Minibinder design against an Acidobacteriota cytochrome c-552/4 domain protein

The target was a cytochrome c-552/4 domain-containing protein from Acidobacteriota, possibly represented here by a single domain. Its site consisted of short helical stretches and neighbouring loops, where methionines and a cysteine lay among many lysines. All structures were predicted, and the binding outcomes were computed from them, not measured.

Target sequence: MKASYGLVAGAFLLAAVGSSNAQHSYIGAEKCKMCHKLQYDSWLTTRHAKATETAKASTKWKFDASCLSCHATNKDEALSGVQCEACHGPGSDYKTMSIMKDREKAVANGLIIPTQETCNSCHDGKDHHKPVKFDRELVHAHKK

Starting binder, 70 residues: PKEPTPEELKEYLDFFEDYEDEEEIREFFRYMYESSEEEYSFAKPDWVKTEEDMDRLMEQVLRRRRELRA

The predicted pose of the binder on its target:
């Protein structure tokens, strides 16, 4: 427990202490649910949502930290599964309504609109990471 | 009973924790009431049907937030 707080505090302190690399922070899928409940609920039923559990349960592949780049979000086991921000980027600066309702502002503040390249970062054809063709319906539902 | 559950209230408070301005929070609730955009499907209590209901929800969230920050 204390080590977890120290890591989080350390990360925020580094970002706040004037790092020349301004970084957006991950906020977690629960905060995305506030405005994107349809997307969140449908994503929750997918294998992406269970990716960390799947990696930990594997009898064929040994689970270690190297799995987290594709079986978690931000390489962070506490951000379990391949969450919204794994594809859309960290949301701290685009989650507010004044930014989020304006697509150009949201992109300027870290929102990523996924492409085939986004999928390829994990679905690269190595080992069990089979390639996939980009299809926006594969990872969550969309309102009609 | 037109009140958010403790769980619903906690979710709003957590979401607004890093907001600096109550007016931004008020804009959020206004947009939640007014928006029909395809990409939004707001998690809101089932009893919120009218603008008055939305205002009631908003004021309860803001009141609790002020209490916790005092």
């Amino acid at each position: 427990m204390k080590a977890s707080y120290g890591l989080v505090a350390g990360a925020f302190l580094l970002a706040a202490v004037g790092s020349s690399n301004a970084q957006h922070s991950y906020i977690g899928a629960e905060k995305c649910k506030m405005c994107h409940k349809l997307q969140y609920d449908s994503w929750l039923t997918t294998r992406h949502a269970k990716a960390t559990e799947t990696a930990k349960a594997s009898t064929k592949w040994k689970f270690d930290a190297s799995c987290l780049s594709c079986h978690a979000t931000n390489k962070d086991e506490a951000l379990s599964g391949v969450q919204c921000e794994a594809c859309h980027g960290p949301g701290s600066d685009y989650k507010t309504m004044s930014i989020m309702k304006d697509r150009e502002k949201a992109v300027a503040n870290g929102l990523i609109i996924p492409t085939q390249e986004t999928c390829n970062s994990c679905h690269d054809g190595k080992d069990h990471h089979k390639p996939v063709k980009f299809d926006r319906e594969l990872v969550h539902a969309h309102k009609k | 009973p037109k009140e958010p559950t403790p769980e619903e209230l906690k979710e709003y408070l957590d979401f607004f924790e890093d907001y600096e301005d109550e007016e931004e929070i008020r804009e959020f609730f206004r947009y939640m009431y007014e928006s029909s955009e395809e990409e939004y499907s707001f998690a809101k209590p089932d009893w919120v049907k009218t603008e008055e209901d939305m205002d009631r929800l908003m004021e309860q969230v803001l009141r609790r937030r002020r209490e916790l920050r005092a």

The binder met the target through its first two helices and the loop after each. Every variant was made by mutating the running best, initially the starting binder, and was compared with it.

The first variant combined E11Q and Y12K in helix 1, and predicted affinity was lower. Binder E11 had formed a salt bridge with target K33, despite lying near the like-charged target E30, while binder Y12 had rested against target M34. The variant had no reliable pose, so its contacts could not be read. Removing an aromatic ring and adding positive charge near a lysine-rich surface were both plausible costs.

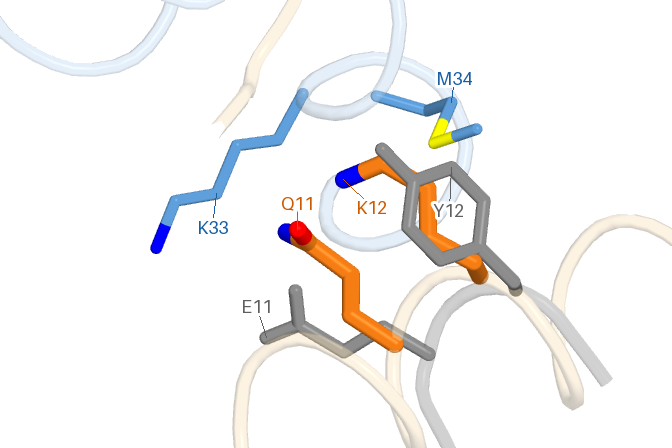
E11Q and Y12K near target K33 and M34, with old side chains in gray, new ones in orange and target residues in blue. Dashes in these pictures mark polar contacts in a single prediction; the description keeps to bonds found in a majority of the models.

F28L in helix 2 and Y40L in the following loop gave a predicted loss. Binder L28 still reached target M97 but no longer target C35. Binder Y40 had lain against target C35, H36 and M100 and hydrogen-bonded to the backbone of target M100 and K101; leucine kept only the main-chain bond to target K143. The leucines probably covered less of this surface than the rings, though their separate effects were unknown.

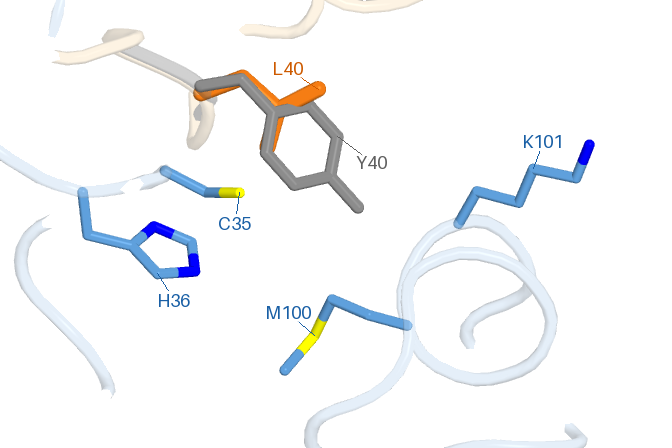
Y40L beside target C35, H36, M100 and K101.

With E39D and Y40F, both in that loop, predicted affinity was higher. Binder D39 kept the main-chain hydrogen bonds to target H36 and Q39. Binder F40 gave up the tyrosine's hydroxyl bonds but sat against target H36, M100 and K101, still bonding to target K143 through its backbone. This suggested that the hydroxyl was dispensable, although neither mutation could be credited alone. The variant became the running best.

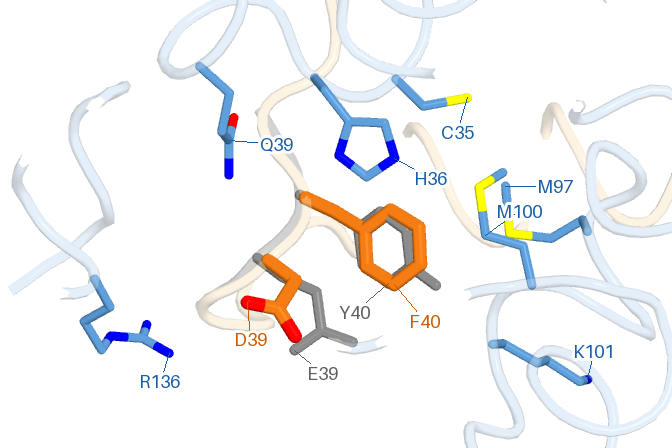
Y40F and E39D with target C35, H36, Q39, M97, M100 and K101.

E11L, D14N and F15Y, all in helix 1, produced a predicted gain. Binder E11 had by then been touching target M34, and leucine contacted both M34 and K33, suiting the nonpolar parts of those side chains. Binder N14, like the aspartate, only grazed target K31. Binder Y15 retained target K31 and M34 while adding packing and hydrogen bonding with target K95. Binder E17 also gained a salt bridge to target K31, although D39 lost its backbone bonds. All three mutations were carried forward.

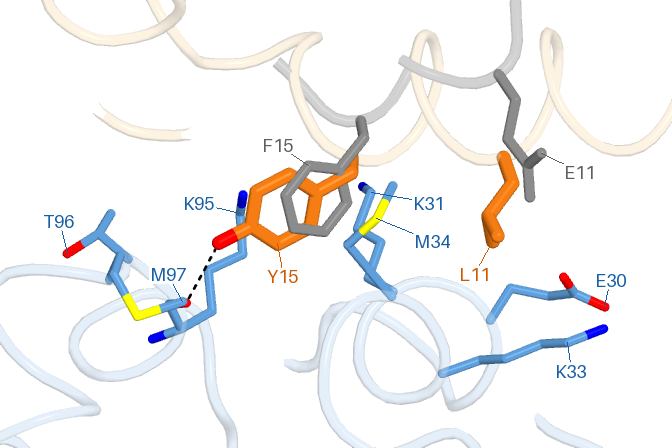
F15Y and E11L near target K31, K33, M34 and K95.

F40H alone caused a large predicted loss. In the running best, binder F40 nestled among target C35, H36, M97, M100 and K101, whereas histidine made no lasting contact with the target. A new salt bridge from binder D39 to target K143 did not compensate. The smaller, more polar ring was apparently a poor match for this largely nonpolar patch.

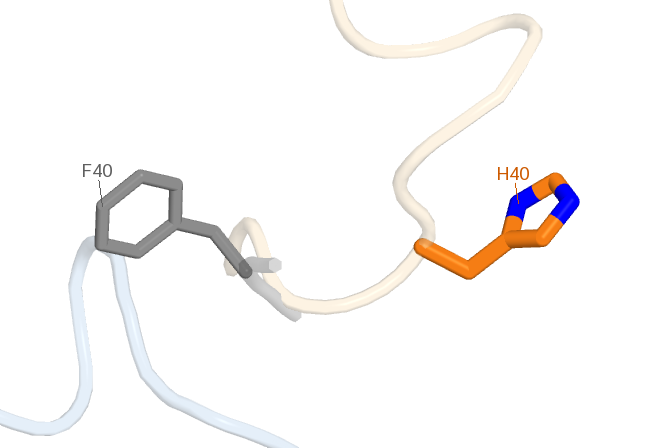
F40H, with the old binder laid onto the new pose and no target residue close enough to draw.

Predicted affinity was much lower with Y19W, in the loop after helix 1, and S41N, in the loop after helix 2. Binder Y19 had leaned on target T96, but tryptophan found no stable partner. Binder N41 kept much of the serine's hydrogen bonding, yet lost the backbone bond to target H36 and the packing against target K37. Either larger side chain may have fitted poorly.

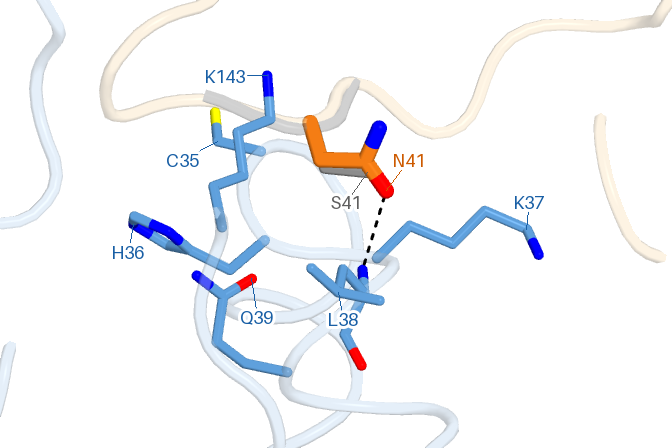
S41N beside target C35, H36, K37, L38 and Q39.

E37D, a single mutation in the loop after helix 2, brought a predicted gain. Binder E37 had made a backbone hydrogen bond to target K143, while the aspartate merely brushed target K101 and K143. Nearby, binder D39 regained its bond to target H36, and binder S41 traded contacts, gaining hydrogen bonds to target K37 and Q39 but losing one to H36. The shorter side chain may have let the loop settle differently, though the contacts gave no clear explanation. This became the running best.

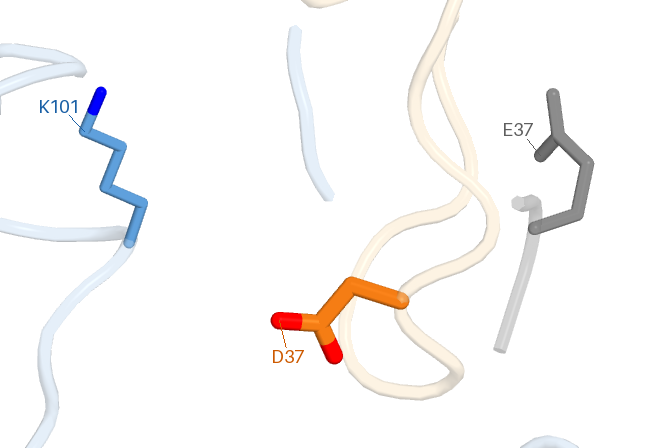
E37D near target K101, with the old binder laid onto the new pose.

K10R in helix 1 left predicted affinity about the same. Neither lysine nor arginine held a contact with the target, and the charge was conserved. The running best kept K10.

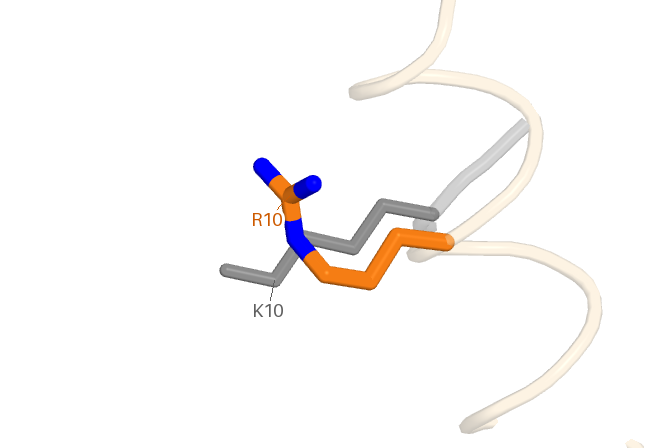
K10R, with no target residue close enough to draw.

For F40I, predicted affinity was lower. Isoleucine preserved the contacts with target C35 and M97 and the backbone bond to target K143, but did not reach target H36, M100 or K101. Binder S41 also stopped packing against target L38. Hydrophobicity alone thus seemed insufficient, with the broad phenyl ring spanning more of the patch.

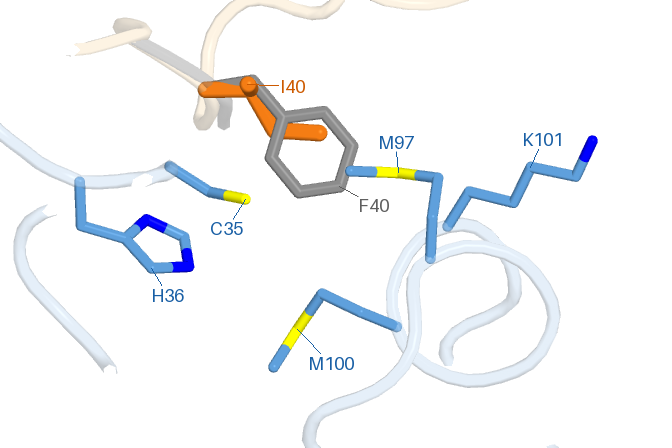
F40I among target C35, H36, M97, M100 and K101.

A large predicted loss followed F42W, in the same loop. Binder F42 had fitted against target C35 and M97. Tryptophan instead lay against target K33, M34 and K37 and hydrogen-bonded to the M34 backbone. The binder's pose shifted, and binder Y15 lost its hydrogen bonds to target K95. The indole was probably too large for the original space, and its new contacts did not make up for the displacement.

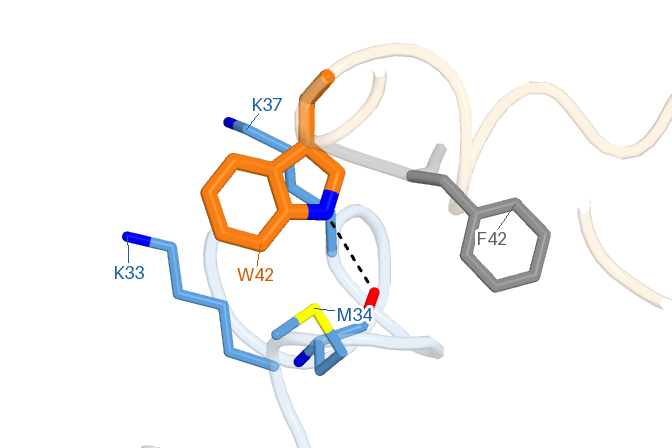
F42W with target K33, M34 and K37, the old binder laid onto the new pose.

P1M at the N-terminus, K10R in helix 1 and V61I in helix 3 together made no appreciable difference to predicted affinity. Binder positions 1 and 61 stayed clear of the target. Binder R10 now formed a salt bridge with target E30, but binder E7 also came near that like charge, and F42 lost contact with target M97. The mutations were not kept.

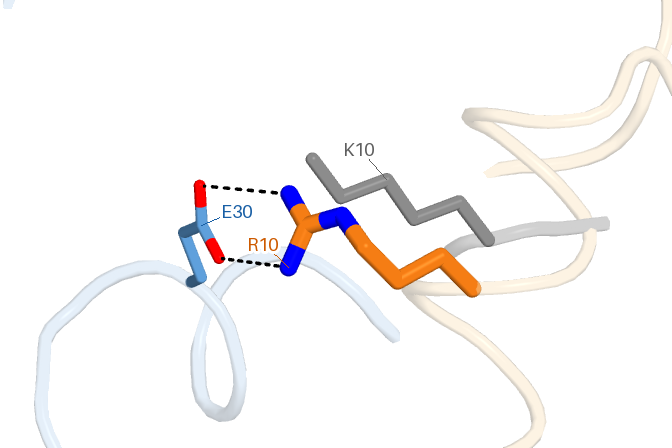
K10R beside target E30.

The variant carrying N14G, F40R and S41E had much lower predicted affinity. Binder N14 had come to rest against target K31, which glycine scarcely reached. Arginine replaced all the packing of binder F40 with a hydrogen bond to the backbone of target M100. Binder E41 kept the main-chain bonds to target C35 and K37 but lost the serine's other contacts, including those with target L38 and Q39. Long, charged side chains likely suited this close-fitting loop poorly, and glycine may also have loosened helix 1.

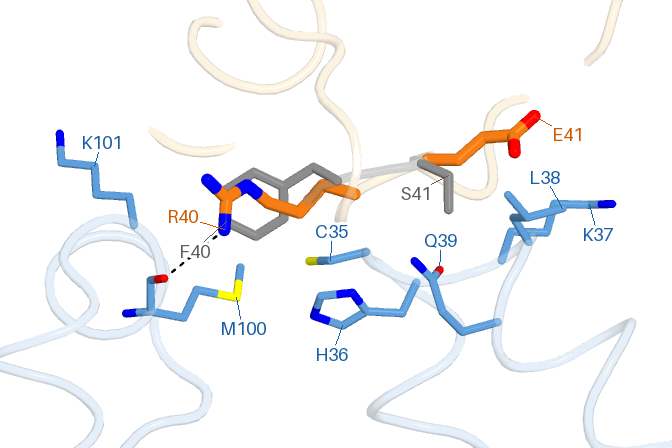
S41E and F40R near target C35, H36, L38, Q39, M100 and K101.

M32L in helix 2 resulted in a predicted loss. Binder M32 had touched target M34, whereas leucine touched target M97. Packing also disappeared between binder Y15 and target K95, binder Y19 and target T96, and binder F40 and target C35. The branched side chain may have disturbed a fit that the more flexible methionine allowed.

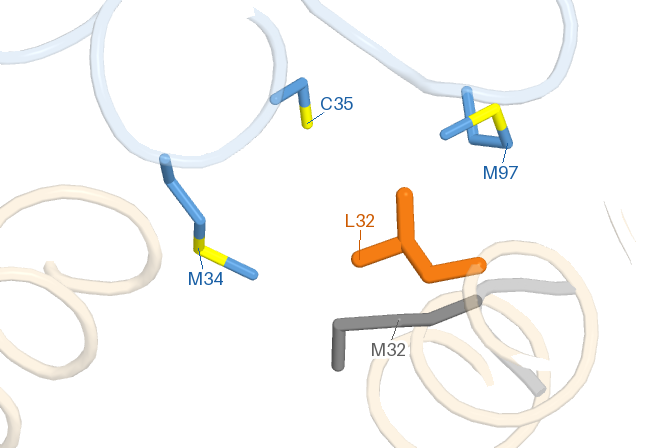
M32L with target M34, C35 and M97.

Predicted affinity was essentially unchanged by N14S in helix 1 together with D55E and R56I in helix 3. Serine made only glancing contact with target K31, and the helix 3 positions stayed off the interface. Binder E17 lost its salt bridge to target K31, suggesting that this pairing was not essential. The running best stood.

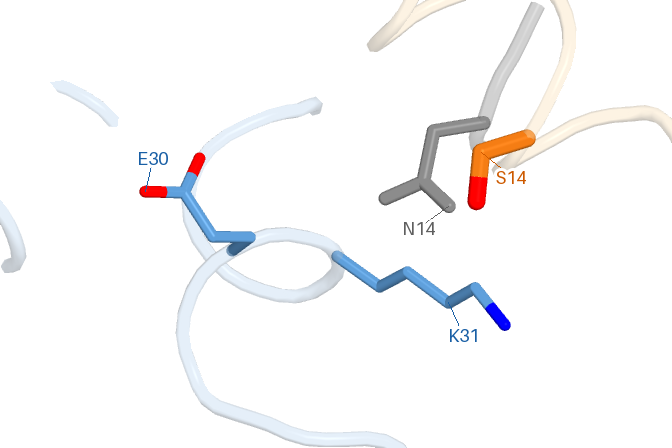
N14S near target E30 and K31.

Y15F and F40Y, which restored the starting residues at both positions, led to a large predicted loss. Binder F15 touched target K31 and M34 and kept its main-chain bond to target K95, but lacked the tyrosine's packing and side-chain bond there. Binder Y40 regained hydrogen bonds to the backbone of target M100 and K101, while no longer packing against K101. Binder Y19 also left target T96. The hydroxyl appeared better placed at position 15 than at 40, although the pair could not show which mutation cost more.

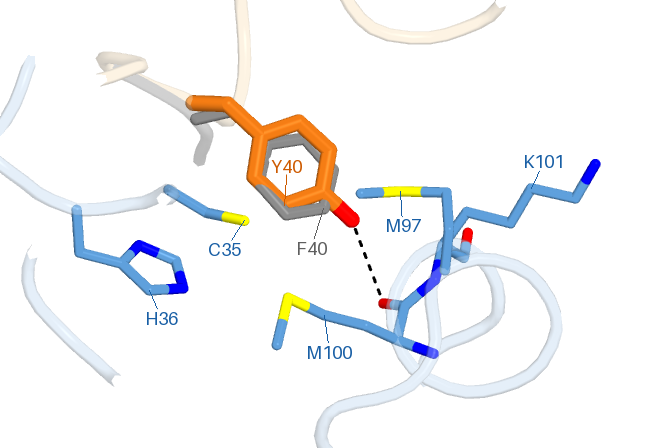
F40Y among target C35, H36, M97, M100 and K101.

L11T in helix 1 gave neither a clear predicted gain nor a loss. Threonine lay against target K33 and M34 just as leucine had, so this position evidently tolerated a smaller, partly polar side chain. Leucine was retained.

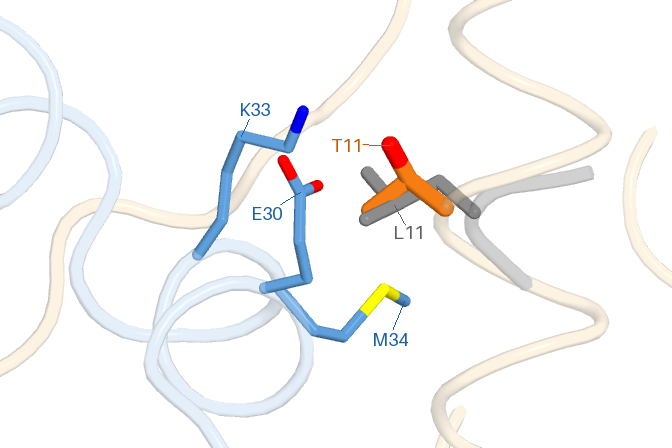
L11T with target E30, K33 and M34.

With K10R in helix 1 and I25V in helix 2, predicted affinity stayed level. Binder R10 again formed a salt bridge with target E30, and position 25 had no persistent target contact before or after. An exposed ion pair competes with water, which may explain why it added little. Neither mutation was adopted.

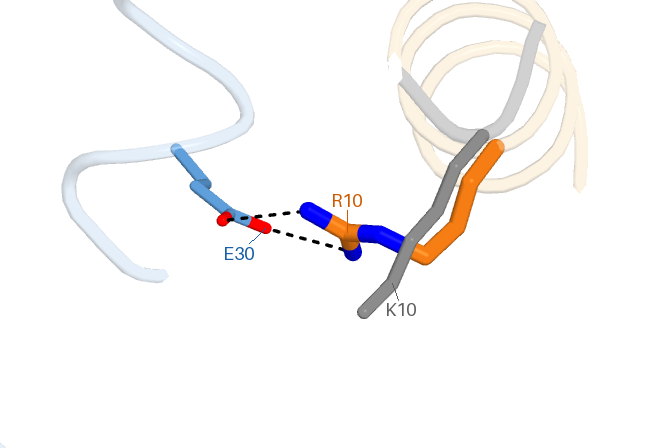
K10R next to target E30.

The best design overall was the one reached with E37D, which also carried E11L, D14N, F15Y, E39D and Y40F. Its predicted affinity was much higher than that of the starting binder, and its interface was modelled with confidence.

Final sequence: PKEPTPEELKLYLNYFEDYEDEEEIREFFRYMYESSDEDFSFAKPDWVKTEEDMDRLMEQVLRRRRELRA

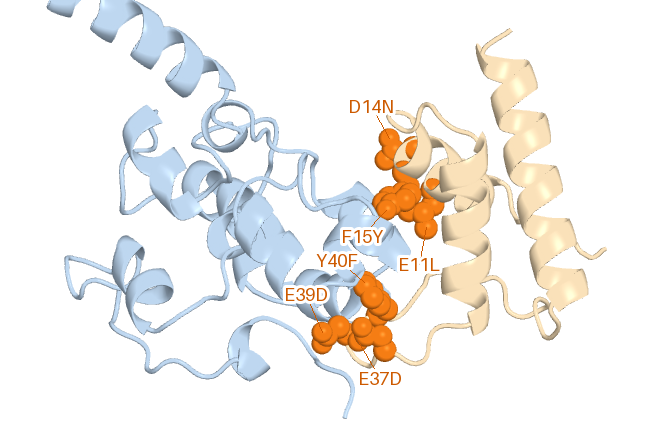
The final complex, with the target in pale blue, the binder in pale orange and side chains differing from the start as orange spheres.

Overall, the predictions favored nonpolar cover for target M34, C35, M97 and M100, supplied by binder Y12, F28, Y31, M32, F40 and F42. Phenylalanine did better than histidine or isoleucine at binder position 40 and much better than tryptophan at 42, while methionine beat leucine at 32. Main-chain hydrogen bonds from binder positions 39 to 43 held the loop against the target. There the predictions favored aspartate at 37 and, on evidence from combined mutations only, a small serine at 41.

On the other side of the binder, the favored arrangement had Y15 and D18 at target K95, Y19 at target T96, and leucine or threonine at position 11. A salt bridge to target E30 and mutations away from the interface offered no predicted benefit. The changes to avoid were polar or non-aromatic replacements for binder F40, extra bulk at 41 or 42, and a lysine in place of Y12, though the changes at 12 and 41 were never tested alone.